# Designing a minibinder against the co-chaperone p23

The target is the co-chaperone protein p23 from Euphyllophyta.

Target sequence: MSRSPEVKWAQRIDKVYITVLLPDARDVKVNQEPDGTFTFSATAGAASNFYELKLELFDKVNKEESKINVGVRSIFCVIEKAEKQWWKKLIGGEGKTPHYVKVDWDKWVDEDDDGRPDVDLGGMDFSNFGDMGEPADKTEHAPGDEKIKEASSEDKKETD

Starting binder sequence: SKRLVLRANITDKKGNKMLGYLYKDKDGVTIEIFGKNVKDPNSAYRAIGLFFKMAERIYRSKFEEKSADVDEKDGNLFMRFEFIRVPQ

The predicted pose of the binder on its target:
């Protein structure tokens, strides 16, 4: 029986970072096909459990420029994209992202270019911050006015 | 049921404009990003990250990603990330 290790990813316009979170991995095998098929296997843990992954990446990659670094706490892969473009997700296709695939939010702080997005706090609604002192109760979904529903309804008044 | 905590306009250095929403429920937070004609999905991911860091600060909690939905229609980008609180 195999297990799926947690995976974190981030990107640049020309490459994808894939981090397999598996401490003290042994017998690590990583293979990246040009069509975007990424495979990983290893043994880890005191019970010598077998771990494996197969990811169908969003687009094609340059296998020969990809680099693998096996560390103590993780396996870090830098995968060169075949075409310089931003990917909207790691896994291609229409399905939801597997639960063991997560974004590496710390690596998305890009120091090369683009700067950070500006957040316009003038649009913030601070009245909801009061939940820090109030447990979740039904007051949030209480009746209020009929137009208070925050569900993505037409109450937002999209007056174009 | 989730409650809207934060709604903000987000503009990146390239001029991409997005709307961001942070919701809270008893188990965690949800972050949604809506971008019209966003050519660069990286900007949306960076916006999610900023909202995520704000949520950690507001609730003094660590969160881990539970699910992600990314959709694009007619050049309009939609992202929804759900996070659950990590007890310590």
């Amino acid at each position: 029986m195999s297990r799926s290790p947690e995976v974190k990813w981030a990107q640049r316009i020309d490459k994808v970072y894939i981090t397999v979170l598996l401490p003290d991995a042994r017998d690590v095998k990583v293979n990246q096909e040009p069509d975007g098929t990424f495979t990983f296997s290893a043994t880890a843990g005191a019970a010598s459990n077998f771990y494996e992954l197969k990811l169908e990446l969003f687009d094609k990659v340059n296998k020969e420029e990809s680099k693998i670094n096996v560390g103590v706490r993780s396996i870090f892969c830098v995968i060169e994209k075949a075409e310089k473009q931003w990917w909207k997700k790691l896994i291609g296709g229409e399905g939801k992202t597997p639960h063991y695939v997560k974004v590496d939010w710390d690596k998305w702080v890009d120091e090369d270019d683009d700067g950070r997005p500006d957040v316009d706090l003038g649009g913030m609604d601070f009245s909801n911050f009061g939940d820090m002192g109030e447990p979740a109760d039904k007051t949030e979904h209480a009746p209020g006015d009929e137009k208070i529903k925050e569900a993505s309804s037409e109450d937002k008044k999209e007056t174009d | 049921s989730k409650r809207l905590v934060l709604r903000a306009n987000i503009t990146d250095k390239k001029g991409n404009k997005m709307l961001g929403y942070l919701y809270k429920d008893k188990d965690g937070v949800t972050i949604e990003i809506f971008g019209k004609n966003v050519k660069d999905p990286n900007s949306a991911y960076r916006a999610i990250g900023l909202f995520f860091k704000m949520a950690e600060r507001i609730y003094r909690s660590k969160f881990e990603e539970k699910s992600a939905d990314v959709d694009e229609k007619d050049g309009n980008l939609f992202m929804r990330f759900e996070f659950i609180r990590v007890p310590q």

All structures and outcomes here are computed rather than measured, so real binding may differ.

## The binder's sheet and the adjoining helix

Glu72→Phe, in the binder's fourth strand, is predicted to strengthen binding. Glutamate forms a salt bridge with target Lys88, whereas phenylalanine packs against that lysine and hydrogen-bonds to it through the backbone. Lysine has a hydrocarbon stem beneath its charge, which can suit an aromatic ring. The binder also shifts, and its first strand gains backbone hydrogen bonds to target Gly122 and Asp125, so the benefit may be partly indirect. This variant becomes the working design.

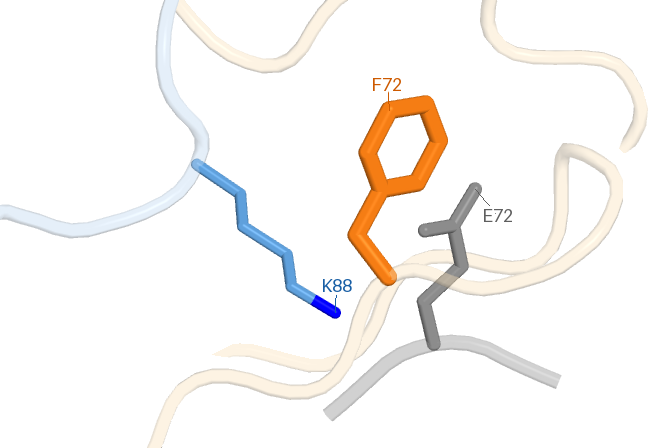
Glu72→Phe beside target Lys88, with the old side chain gray, the new one orange and target residues blue. These views use one predicted model apiece and draw its polar contacts as dashes; the text goes by what most predictions agree on, which may be fewer bonds.

With Phe81→Met, in the fifth strand, predicted affinity falls sharply. The phenylalanine rests against target Val103 and Trp105; with methionine, the binder cannot be placed reliably. A flexible chain, though hydrophobic, probably cannot replace the broad, rigid ring. The binder keeps Phe81.

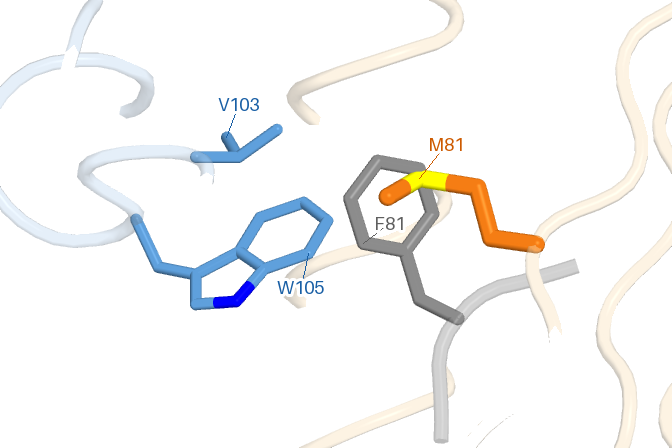
Phe81→Met with target Val103 and Trp105.

Tyr23→Gln, in the second strand, leaves predicted affinity about the same. Neither side chain contacts the target consistently, and a shift in the pose trades one contact elsewhere for another. The substitution is not carried forward.

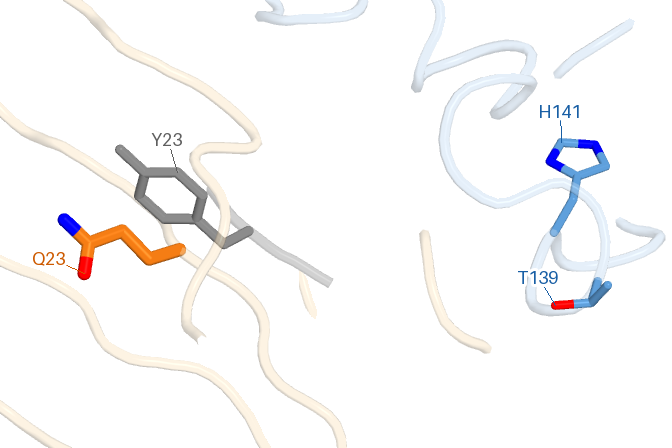
Tyr23→Gln with target Thr139 and His141.

Arg7→Asn/Tyr45→Val is predicted to destabilize the complex severely. In the first strand, binder Arg7 makes a salt bridge and a backbone hydrogen bond with target Asp125. From the helix, binder Tyr45 touches target Trp9, Lys88, Val103, Trp105 and Trp108, and hydrogen-bonds to the Lys88 backbone. The variant has no dependable pose and is dropped. Valine seems too small to fill the tyrosine's place, but either substitution could be responsible.

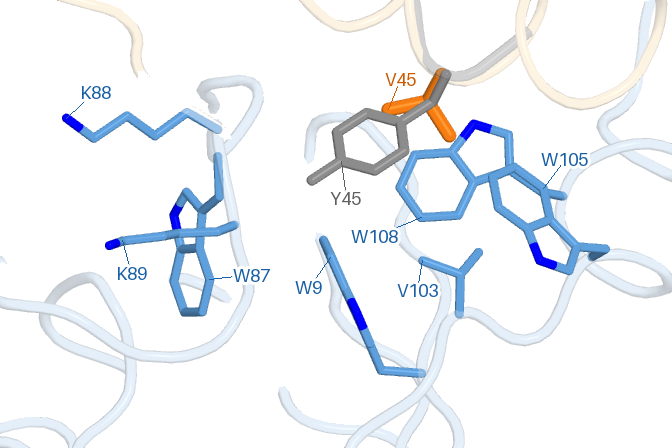
Tyr45→Val overlaid on the earlier pose, among target residues including Trp9, Lys88, Trp105 and Trp108.

## The first and fourth strands

Predicted affinity rises with Ala8→Trp. Both residues lie against target Met124 from the first strand, but the indole offers much more nonpolar surface, which may suit the pliable methionine. As the pose adjusts, binder Phe52 meets target Trp105 and binder Lys53 pairs with target Asp106, while contacts with target Leu121 and Val109 lapse. Trp8 joins the working design.

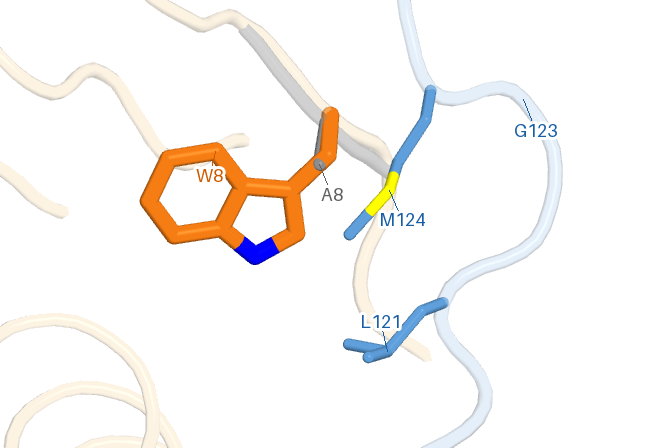
Ala8→Trp in the new pose, with target Leu121, Gly123 and Met124.

Val70→Glu, in the fourth strand, is predicted to weaken binding greatly. Valine only grazes target Lys88, and a glutamate might seem a natural partner for that lysine, yet no convincing complex emerges. So light a contact does not explain the loss. Valine may support the strand itself, or the site may tolerate charge poorly. Val70 stays in the binder.

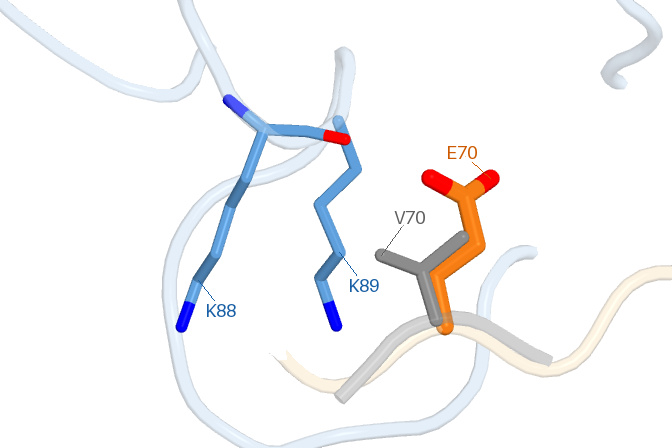
Val70→Glu overlaid on the earlier pose, near target Lys88 and Lys89.

For Ile10→Asn/Arg60→Lys, predicted affinity decreases. Binder position 10, in the first strand, still touches target Val119, but a polar amide is probably a poorer partner for valine than isoleucine is. Loop position 60 has no lasting target contact with either side chain. That points toward Asn10 without isolating it, and neither substitution is kept.

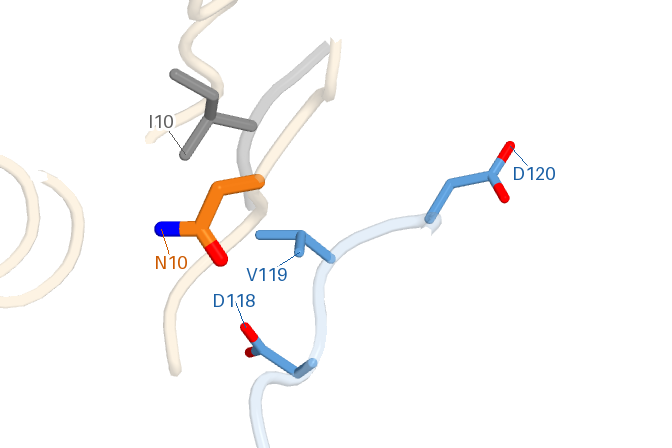
Ile10→Asn alongside target Asp118, Val119 and Asp120.

Ile48→Thr/Glu65→Gln is predicted to stabilize the complex. In the helix, the smaller threonine preserves isoleucine's contact with target Trp105. In the fourth strand, glutamine still lies against target Lys102 and bonds to the backbone of target Val103. It gives up hydrogen bonds to target Lys102 and Trp105 but adds one to the Val101 backbone, plausibly because an amide can donate to a carbonyl where a carboxylate cannot. Binder Asp71 also gains a salt bridge with target Lys88. Both substitutions enter the working design, their separate contributions unknown.

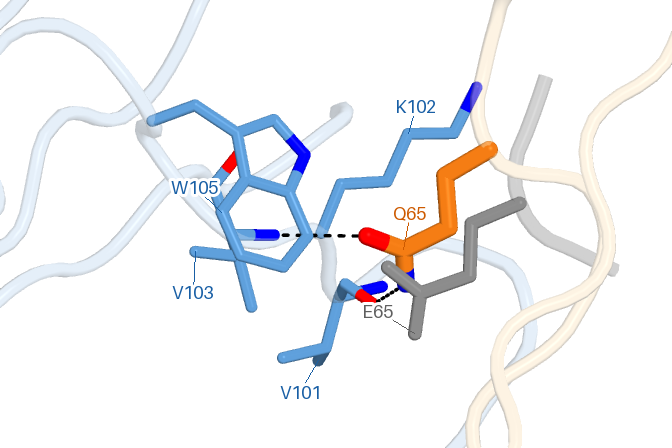
Glu65→Gln with target Val101, Lys102, Val103 and Trp105.

## Facing the target's loops

Asn42→Ser/Ala68→Val lowers predicted affinity. In the helix, binder Asn42 touches target Trp86 and hydrogen-bonds to target Trp108; serine keeps only the first contact, perhaps because it is too short for the second. In the fourth strand, valine sits more fully against target Thr97 than alanine does, while binder Asp71 loses its salt bridge. The missing hydrogen bond is a plausible cause, though not an isolated one. The pair is set aside.

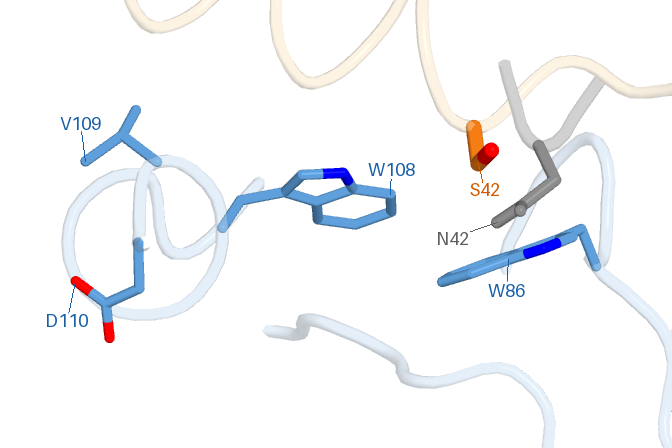
Asn42→Ser with target Trp86, Trp108, Val109 and Asp110.

Predicted affinity hardly moves with Arg46→Tyr, also in the helix. Arginine lies along target Trp108 and Val109, while tyrosine covers target Val109, Pro117 and Val119. Elsewhere, a backbone hydrogen bond appears and salt bridges to target Asp114 and Lys88 disappear. Gains and losses seem to cancel, and the working design retains Arg46.

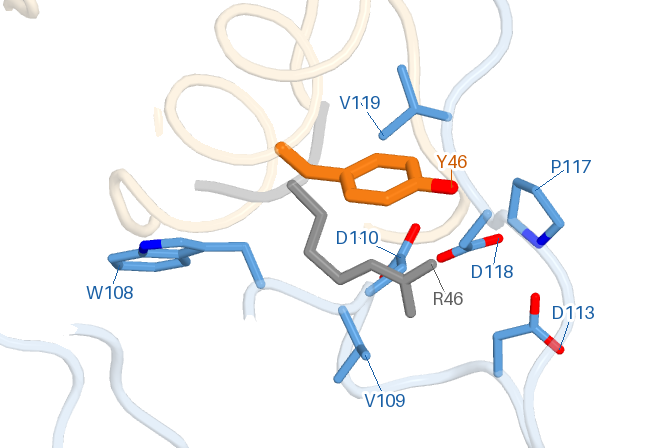
Arg46→Tyr among target residues including Trp108, Val109, Pro117 and Val119.

Asn9→Trp/Glu64→Gln is predicted to weaken binding. From the first strand, asparagine brushes the target stretch from Asp120 to Gly123, whereas tryptophan finds no stable partner despite its size. In the fourth strand, neutralizing the glutamate reduces a salt bridge with target Lys102 to a glancing contact. Either change could contribute, and neither is adopted.

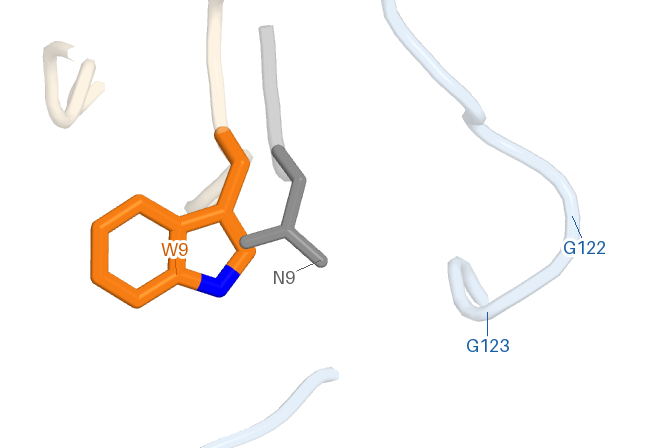
Asn9→Trp near target Gly122 and Gly123.

With Asn42→Arg, predicted affinity falls steeply. Arginine keeps the contact with target Trp86, reaches target Lys88 and forms a salt bridge with target Glu111, but loses the hydrogen bond to target Trp108. In the shifted pose, binder Asp40 leaves Trp86 and binder Tyr45 loses its bond to the Lys88 backbone. The long side chain probably disturbs an arrangement worth more than its new contacts. Serine and arginine both lack the Trp108 bond, suggesting a specific fit for asparagine, which stays.

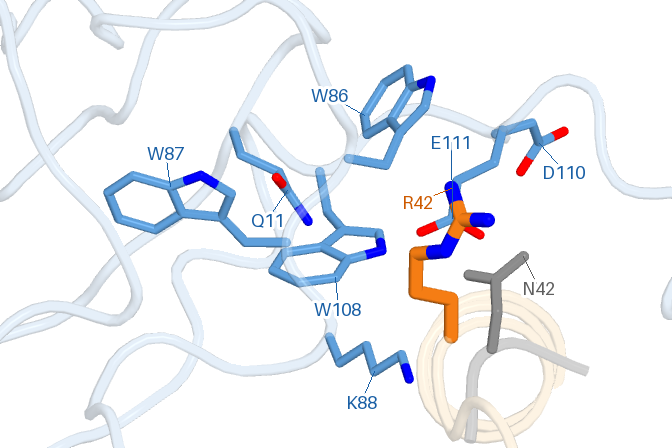
Asn42→Arg among target residues including Trp86, Lys88, Trp108 and Glu111.

## Around target Lys88 and Trp105

Phe72→Tyr makes little difference to predicted affinity. Both rings rest against target Lys88, and the added hydroxyl brings no evident benefit. The binder adopts a different pose, however, so similar outcomes need not mean identical interfaces. Phe72 remains in the working design.

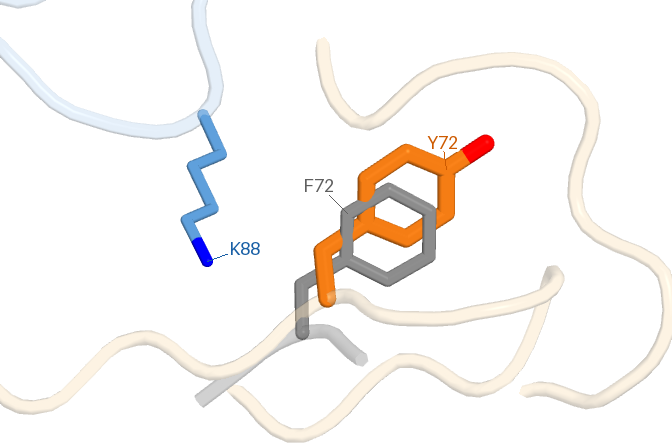
Phe72→Tyr beside target Lys88.

Phe81→Ile is predicted to destabilize the complex greatly. Isoleucine still meets target Trp105 but no longer reaches target Val103, and binder Gln65 loses its bond to target Val101. New contacts elsewhere do not compensate. Together with the methionine variant, this suggests that the ring's shape and reach matter beyond hydrophobicity alone, and phenylalanine is retained.

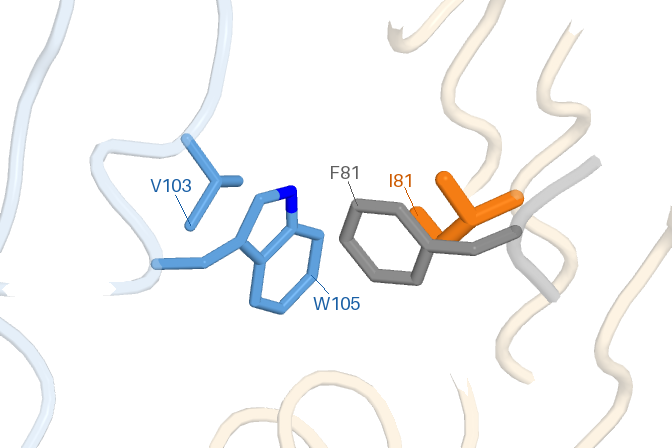
Phe81→Ile with target Val103 and Trp105.

Predicted affinity increases with Gly49→Lys, in the helix. Glycine, having no side chain, only skims target Trp105. Lysine packs against that ring, hydrogen-bonds to the backbones of target Trp105 and Trp108, and forms a salt bridge with target Asp110. Its nonpolar stem and charged tip appear well matched to an aromatic surface bordered by carbonyls and acidic residues. The substitution is kept.

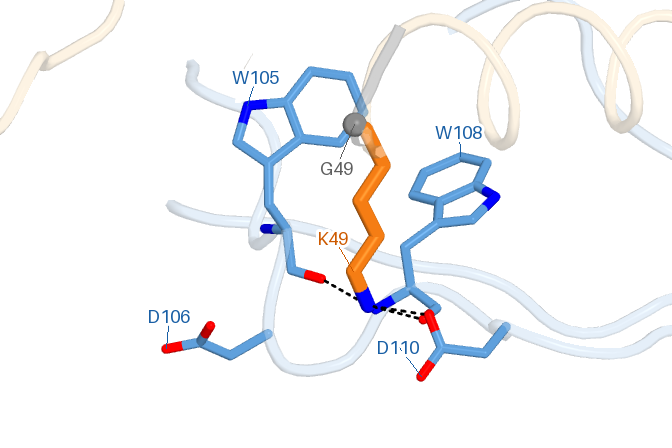
Gly49→Lys in the new pose, with target Trp105, Asp106, Trp108 and Asp110.

## The interface as a whole

The best design carries Ala8→Trp/Ile48→Thr/Gly49→Lys/Glu65→Gln/Glu72→Phe. Its predicted affinity is far higher than that of the starting binder, and its interface is modelled with confidence.

Final binder sequence: SKRLVLRWNITDKKGNKMLGYLYKDKDGVTIEIFGKNVKDPNSAYRATKLFFKMAERIYRSKFEQKSADVDFKDGNLFMRFEFIRVPQ

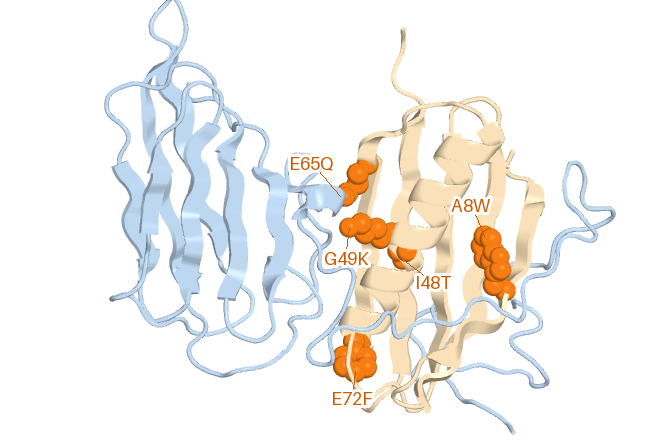
The final complex, with the target pale blue, the binder pale orange and side chains that differ from the start as orange spheres.

The predictions favor a binder that surrounds target Trp105, here using Tyr45, Thr48, Lys49, Phe52, Phe81 and Phe83. The clearest preferences are for phenylalanine at binder position 81, spanning target Val103 and Trp105, and lysine at 49, linking that surface to target Asp110. They also favor a compact hydrogen-bonding asparagine at 42, an aromatic ring at 72 against target Lys88, and a large nonpolar tryptophan at 8 against target Met124. Support for the binder's aromatic Tyr45, hydrophobic Ile10 and hydrogen-donating Gln65 is less direct, since each was changed only as part of a pair.

The same predictions argue against methionine or isoleucine at binder position 81, glutamate in place of Val70, and a long, charged side chain at 42. They favor added bulk or charge where it finds a matching surface while preserving the packing and hydrogen bonds around the target's tryptophans.